Designing a minibinder against a helix-turn-helix transcriptional regulator

The surface to be covered belongs to a helix-turn-helix transcriptional regulator from Flavobacteriaceae. It consists of strands rich in leucine, isoleucine and tyrosine, together with neighboring helices and loops that mix nonpolar and charged side chains.

The target sequence is: MKRNETNGLAKPLFYGRHSYLSRMFNILDSDDCSKGLMIAISLLDQKNFLYFNKAFRSFIGKKIDALTDQGWEYWYQSICSQEAPIVKNRIRNFFGAPYDRKPITLRYHLYDWGENLIYLRHEIILYKLGHTTMALNYFYDVSEKERLENCLHIKRERDIIDEENGKGLISSREKEVLQLVAEGHSSKQIADILFISNHTAISHRKHLIEKFKVKNTAQLIKKASKIMEL

The starting binder, 80 residues long, is: MRFDDDSPPRAIVGMYAVYVYLFLAALGDDDLLERIVDAMEEFDRETLRDIAFELRDRGEDLDPDEVLDLFFELVEEYRR

Predicted structure:
Amino acid sequence: MKRNETNGLAKPLFYGRHSYLSRMFNILDSDDCSKGLMIAISLLDQKNFLYFNKAFRSFIGKKIDALTDQGWEYWYQSICSQEAPIVKNRIRNFFGAPYDRKPITLRYHLYDWGENLIYLRHEIILYKLGHTTMALNYFYDVSEKERLENCLHIKRERDIIDEENGKGLISSREKEVLQLVAEGHSSKQIADILFISNHTAISHRKHLIEKFKVKNTAQLIKKASKIMEL
Amino acid sequence: MRFDDDSPPRAIVGMYAVYVYLFLAALGDDDLLERIVDAMEEFDRETLRDIAFELRDRGEDLDPDEVLDLFFELVEEYRR
Repeated sequence: MKRNETNGLAKPLFYGRHSYLSRMFNILDSDDCSKGLMIAISLLDQKNFLYFNKAFRSFIGKKIDALTDQGWEYWYQSICSQEAPIVKNRIRNFFGAPYDRKPITLRYHLYDWGENLIYLRHEIILYKLGHTTMALNYFYDVSEKERLENCLHIKRERDIIDEENGKGLISSREKEVLQLVAEGHSSKQIADILFISNHTAISHRKHLIEKFKVKNTAQLIKKASKIMEL
Repeated sequence: MRFDDDSPPRAIVGMYAVYVYLFLAALGDDDLLERIVDAMEEFDRETLRDIAFELRDRGEDLDPDEVLDLFFELVEEYRR
């Protein structure tokens, strides 16, 4: 029995080098420390992961060796084929233009080792420590939430395909425009308030009408008020 | 409508970042690795500060004050 399930076999770069490494990993692998979060760490734009915590290693099971060897590309191949290109593009864009250390949140389906479909919430935070930027990935298995919401016919969060197609999402600038429209401001007043051209304000309103699939501003306000709770 | 407010505890995730970084920077120096692990186990603020400055002085391109501020925020949250 050489698989040593308790050791998390695929702990990649740290296990077995020095006796002090196991002490460090015992601290990091504590359930109290992680509170059950599944964590994987990489360097920014690196193909391989540096570290997987115990919860993640247990979750990924036998895939851990391939993930260790192949890195992010193996991860993307495990994602449902319709979602994988979108997820890969979003993560690469996030790594290419990091913002103020705000995390990104993604939700997508992947197949586990047993071919079961898992709905995963994946969040990435960037930490700059000196000149090294680390990408900390943490994960929740939200399959049970998804199953329950489907059974109860509760409206659920949009999947990544709907988000990529722009359904129901509006930009921060579009939210500002919607708020001002709901308050009764004209496009000219909106332009003055937001310090944009009148043409730009009209364009934003037109795009919102198209996004909400309504015919006019009055319908836009009614529909947007329910969504934004203006 | 609120964004998903299930954002992870930044303290937990940041602690992993600090520990992993210090360990990577100290690879190849068994005495330094022992000091890091001992200081982590004891939450020894002064020793971790000394180590961060030693790493910088050895040519590690890090900001010891930024690392220590993040670490002690995490330690305080973790020990509650």

All structures and binding effects described here are computed predictions, and none has been measured. Each variant is made from the best design so far, the incumbent, and compared with it.

What does reversing a charge in the binder's fourth helix, E66K, achieve? The starting design has no reliable placement on the target, so Glu66 has no known partner. Computed binding stays about the same. The placement remains uncertain with lysine, and the mutation is dropped.

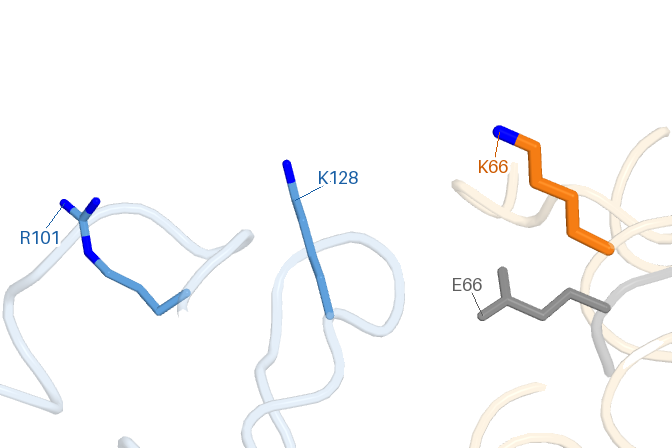
The E66K site, with the old side chain in gray, the new one in orange, and target Arg101 and Lys128 in blue. Only one of the repeated predictions is pictured each time, with dashes for its possible hydrogen bonds; a bond that most other predictions lack is treated as absent in the text.

What about two mutations together, D6T in an early loop and E41M in the second helix? Neither acidic residue can be assigned a contact. The pair is predicted to leave binding much as it was, still without a settled position, and neither is kept.

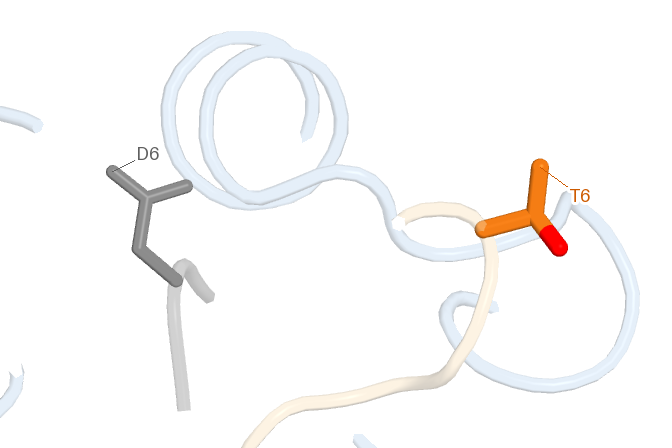
The D6T site, with the old binder laid onto the new pose and no target residue near enough to draw.

Does it matter if loop residue Asp63 loses its charge but keeps its shape, through D63N? Its partners, if any, are unknown. Computed binding hardly moves, and the binder's location is no clearer.

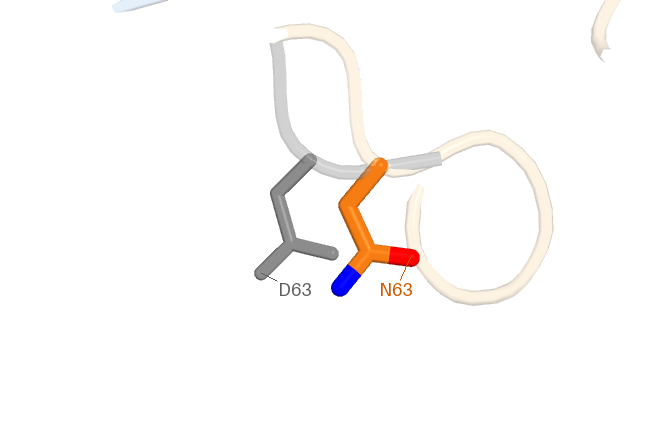
The D63N site, with no target residue close enough to show.

And if the same unplaced aspartate becomes a smaller polar residue, in D63S? Again there is no real change in predicted binding. The starting design remains the incumbent, and without a trustworthy complex these ties say little about the positions themselves.

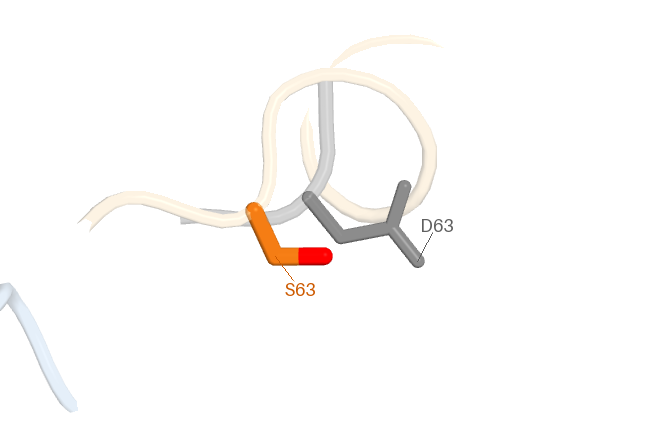
The D63S site, with the old binder superimposed on the new pose and no target residue in range.

How does the first helix take an aromatic ring, I12Y? The binder's Ile12 has no dependable contacts to compare. Computed binding is about level. The larger side chain does not settle the binder on the target, and isoleucine stays.

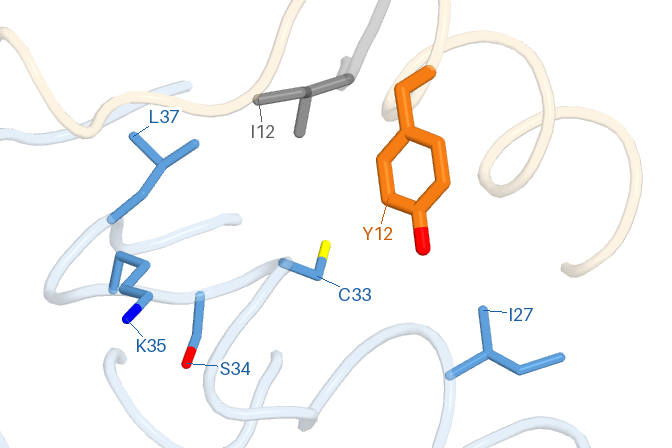
The I12Y site beside target Ile27, Cys33, Ser34, Lys35 and Leu37.

What happens when L27E puts a charge in the loop after the first helix? The binder's Leu27 likewise has no established partner. Computed binding goes up sharply, and this variant becomes the incumbent. The binder now has a defined position, yet Glu27 only grazes target Leu9, so its contacts do not explain the gain. Perhaps replacing a greasy residue discourages competing arrangements.

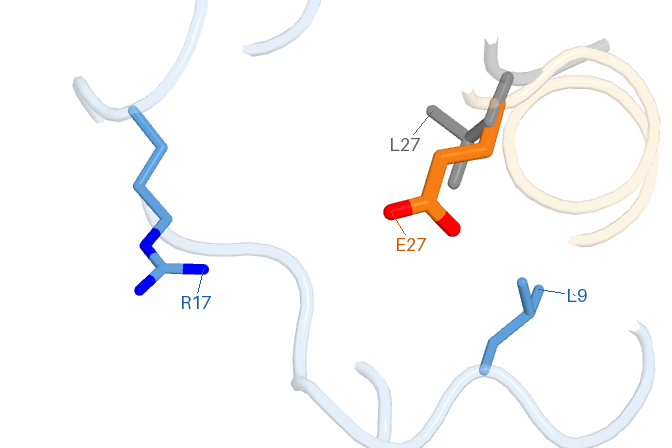
The L27E site with target Leu9 and Arg17.

With Glu27 in place, what comes of P9E, near the start of the first helix? The binder's Pro9 makes no consistent contact with the target. The mutation is predicted to strengthen binding and is carried forward. Glu9 lies against target Tyr138 and Tyr140 and hydrogen-bonds to the latter. Glutamate probably suits these tyrosines because its methylene groups can rest on a ring while its carboxylate accepts a hydrogen bond.

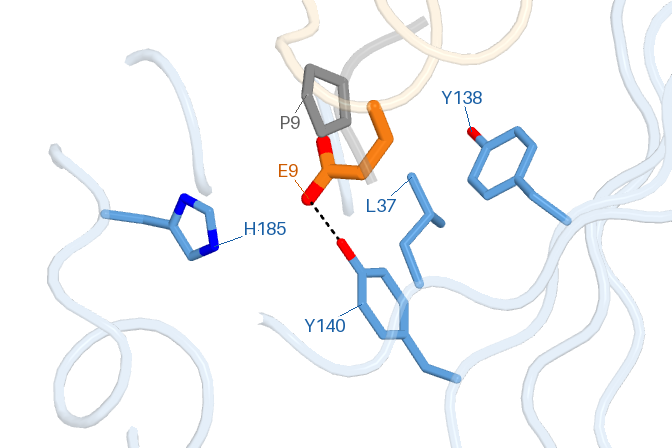
The P9E site with target Leu37, Tyr138, Tyr140 and His185.

Would a more flexible side chain at the far end of that helix, L24M, make a difference? The binder's Leu24 rests on target Leu9. Predicted binding is essentially unchanged, so the incumbent stands. Met24 meets target Phe14 and Leu43 instead, apparently an even trade of nonpolar contacts.

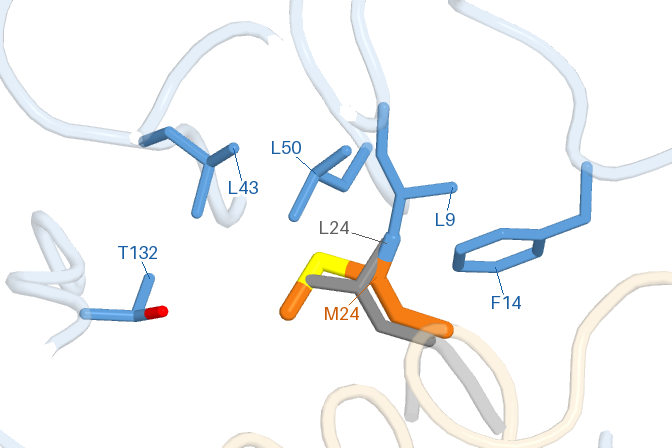
The L24M site among target Leu9, Phe14, Leu43, Leu50 and Thr132.

What follows from a smaller ring in the middle of the first helix, Y16H? The binder's Tyr16 hydrogen-bonds to the backbone of target Leu28 and sits against Leu28, Ile39, Tyr51 and Asn53. Computed binding goes down steeply, and the variant is discarded. His16 still touches target Leu28, Ile39 and Tyr51, but its hydrogen bond goes to Tyr51 and the binder shifts. Binder Arg10 leaves target Pro103, binder Val18 leaves target Leu129, and binder Tyr21 loses its bond to the backbone of target Gly130. In this design, the cost seems to come from disturbing the whole helix.

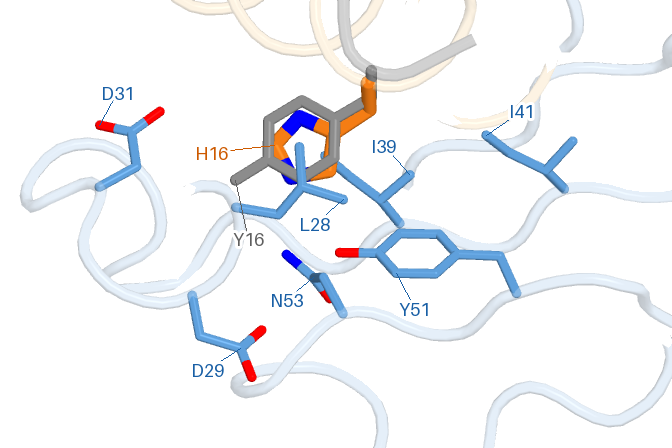
The Y16H site with target residues including Leu28, Ile39, Tyr51 and Asn53.

What does trimming a loop aspartate to alanine, D61A, do? The binder's Asp61 forms a salt bridge with target Lys128 and a backbone hydrogen bond to target His131. The mutation is predicted to weaken binding greatly and is not kept. Ala61 holds no lasting contact, and the binder moves. Its Ile12 reaches target Ser34, but its Val13, Val18 and Val20 part from target Ile39, Leu129 and Tyr51, respectively. The aspartate probably tethers the loop and so helps keep the first helix in register.

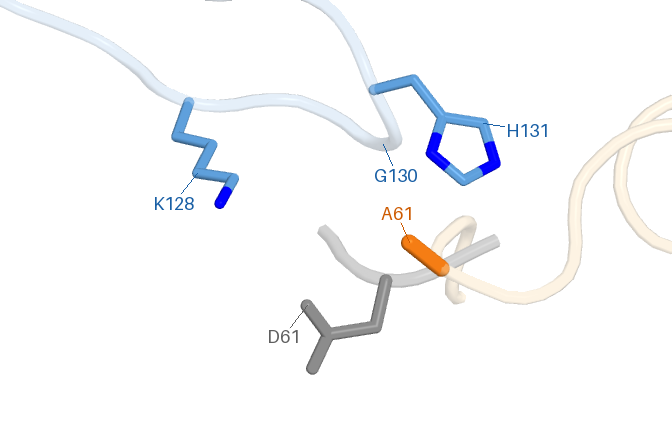
The D61A site with target Lys128, Gly130 and His131.

How does an aromatic ring compare with arginine in the third helix, in R45F? The binder's Arg45 hydrogen-bonds to the backbone of target Ile27 and Leu28. Computed binding goes down by a wide margin, so arginine stays. Phe45 finds no stable partner. The displaced binder picks up contacts with target Ser34, Met134 and Phe14 while giving up others with Ile125, Leu129 and Tyr51. A phenyl ring cannot replace arginine's hydrogen bonds to backbone carbonyls, which likely explains the loss.

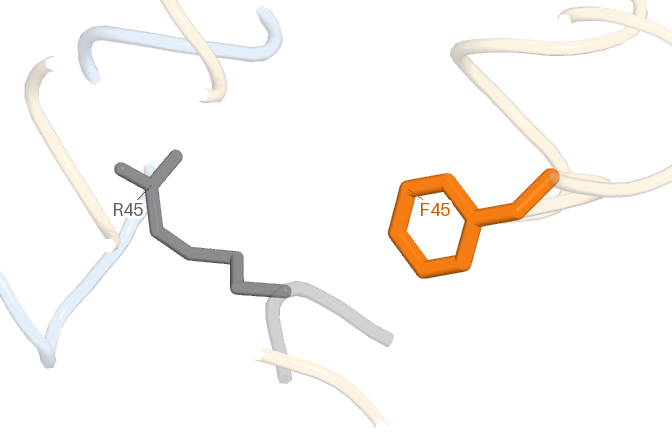
The R45F site, with the old binder overlaid on the new pose and no target residue near enough to draw.

What if A17V adds bulk where the first helix faces the strands? The binder's Ala17 touches target Tyr127, Met134 and Leu136. Computed binding holds roughly steady, and the incumbent is unchanged. Val17 keeps those neighbors and adds target Ile41, but binder Glu9 loses its hold on target Tyr138 and Tyr140. The local gain and the distant loss may cancel.

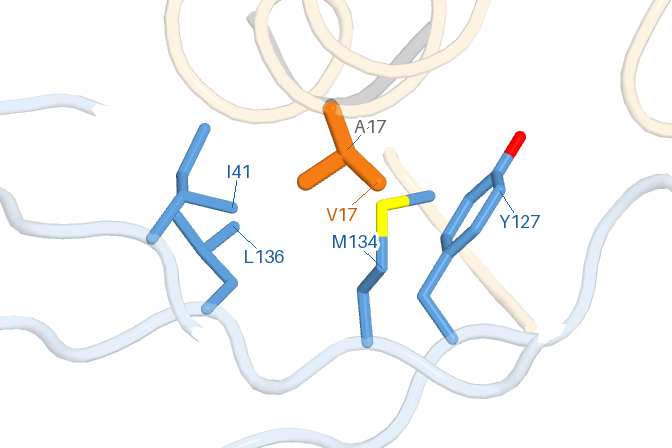
The A17V site with target Ile41, Tyr127, Met134 and Leu136.

What about removing that side chain, A17G, together with L24M? Binder Ala17 lies on target Tyr127, Met134 and Leu136, and binder Leu24 on target Leu9. Computed binding goes up, and both mutations enter the incumbent. Gly17 only brushes target Ile41, Met134 and Leu136, while Met24 rests on target Leu9. Since L24M alone makes little difference, the gain appears to need the glycine, either by itself or in partnership with methionine. The contacts offer no clear reason, though glycine might let the helix seat itself a little differently.

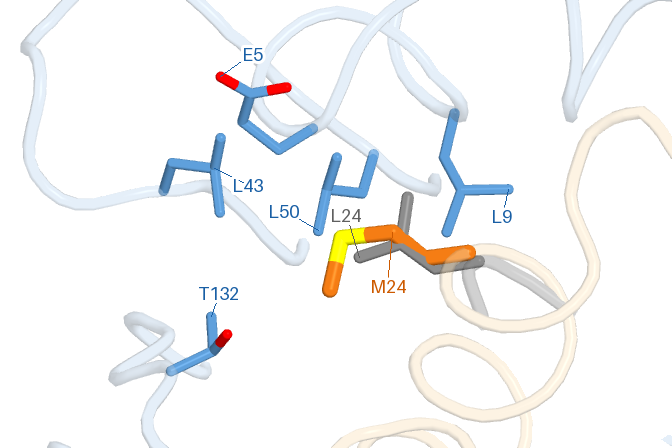
The L24M site in the double mutant, with target Glu5, Leu9, Leu43, Leu50 and Thr132.

How does Y16H fare on this incumbent? Binder Tyr16 still bonds to the backbone of target Leu28 and contacts Leu28, Ile39 and Tyr51. This time the mutation is predicted to strengthen binding, and it is kept. His16 preserves all those interactions, including the backbone bond. Binder Ile12 gains contact with target Asp31, and binder Arg45 exchanges its bond to the backbone of target Leu28 for one to Ser30. The two backgrounds differ only by A17G and L24M, so that pair presumably lets the shorter ring reach its partner without dislodging the helix. A mutation's effect can reverse when its neighbors change.

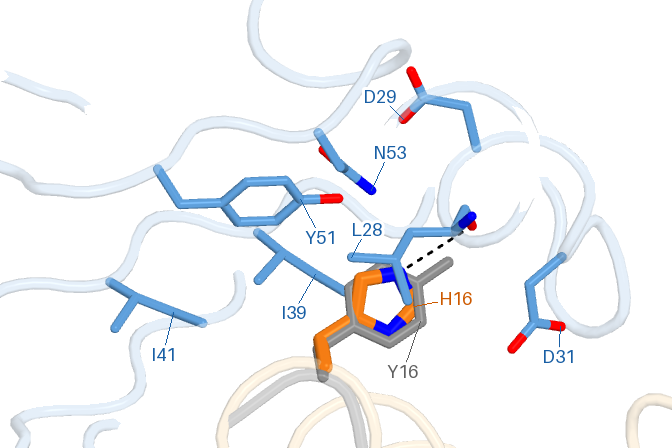
The Y16H site in this background, with target residues including Leu28, Asp31, Ile39 and Tyr51.

And what does R45F do in the new setting? Binder Arg45 now lies against target Ser30 and Asp31, bonding to the serine's backbone and side chain and forming a salt bridge with the aspartate. Once more computed binding goes down sharply, and arginine is retained. Phe45 makes no persistent contact, and the binder slides. Despite new contacts with target Tyr138, Cys33 and Ser34, binder His16 loses its backbone bond, and binder Ile12 and Val18 leave target Asp31 and Leu129. Both backgrounds suggest that this edge of the target needs a hydrogen-bond donor.

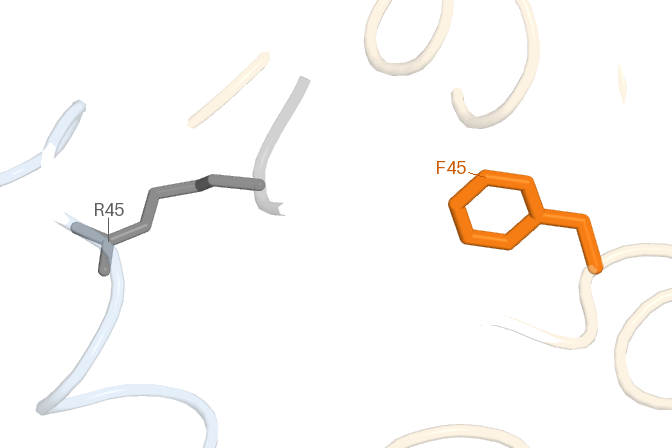
The R45F site in this background, with the old binder laid onto the new pose and no target residue in range.

What does a polar side chain bring to the first helix in G14N? The binder's Gly14 makes only glancing contact with target Tyr127 and Leu136. The mutation is predicted to weaken binding, so glycine stays. Asn14 touches and hydrogen-bonds to target Tyr127, and binder Arg10 gains contact with target Tyr138, so the contacts do not account for the decline. Stripping water from the amide may cost more than the new bond repays.

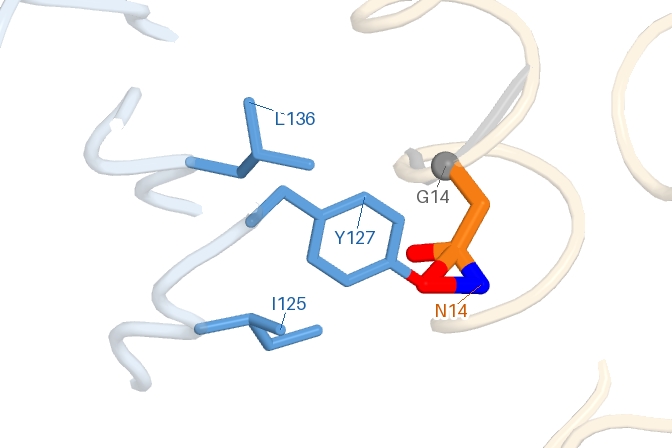
The G14N site with target Ile125, Tyr127 and Leu136.

What happens with a glycine further along the same helix, V20G? The binder's Val20 sits among target Leu13, Ile41, Leu50 and Tyr51. Computed binding goes down heavily, and the variant is set aside. The binder can no longer be placed with confidence. Valine probably anchors it in this hydrophobic cluster, whereas glycine would leave a gap and may also loosen the helix.

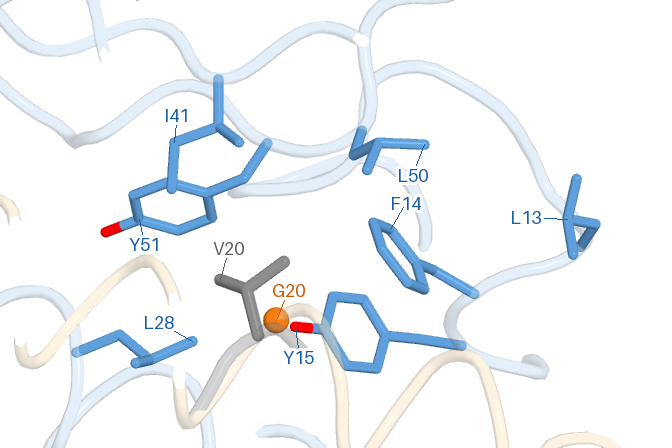
The V20G site with target residues including Leu13, Ile41, Leu50 and Tyr51.

Does removing a hydroxyl from the first helix, Y19F, change anything? The binder's Tyr19 just skims target Met24 and Leu28. Predicted binding is about the same, and tyrosine stays. Phe19 rests more firmly on target Leu28, but neither that contact nor the hydroxyl seems to count for much.

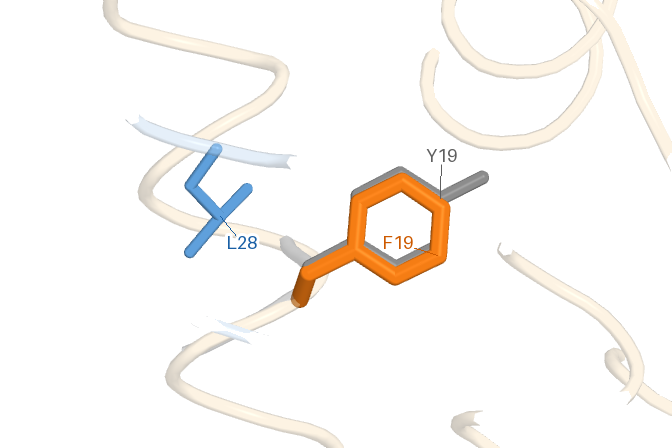
The Y19F site beside target Leu28.

The best design overall carries P9E, Y16H, A17G, L24M and L27E. Its computed binding is far stronger than that of the start, and its interface is predicted with confidence.

Its sequence is: MRFDDDSPERAIVGMHGVYVYLFMAAEGDDDLLERIVDAMEEFDRETLRDIAFELRDRGEDLDPDEVLDLFFELVEEYRR

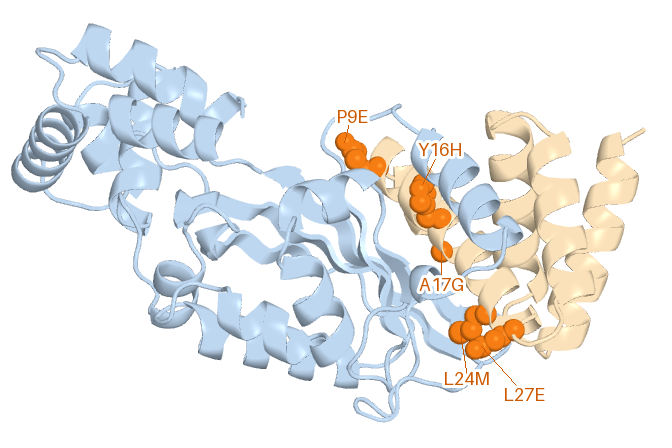
The whole final complex, with the target in pale blue, the binder in pale orange and the side chains that differ from the start as orange spheres.

What, then, does this target want from a binder? The predictions favor a helix laid across its strands with a largely nonpolar face. Binder Val20 fills the cluster of target Leu13, Ile41, Leu50 and Tyr51, binder Val13 covers target Ile39, Leu136 and Tyr138, and binder Val18 and Tyr21 meet target Leu129. Along that helix they favor glutamate at position 9 for target Tyr138 and Tyr140, glycine over asparagine at 14, and glycine at 17 paired with methionine at 24, which ends up against target Leu43. Position 16 does best with a ring that can hydrogen-bond to the backbone of target Leu28, and histidine is preferred only once that pair is present. Glutamate is strongly favored over leucine at binder position 27, for reasons the contacts leave open.

Around this core the predictions favor polar anchors: binder Arg45 for target Ser30 and Asp31, and binder Asp61 for target Lys128 and His131. In the model, the binder's second helix also covers target Tyr20 and offers its Glu34, Asp38 and Glu41 to target Arg23, though no variant tests these contacts in a settled complex. The changes to avoid are making the anchors at 45 and 61 nonpolar and removing the side chain at 20. An added contact is no guarantee of stronger predicted binding, especially when it comes with losses elsewhere on the interface.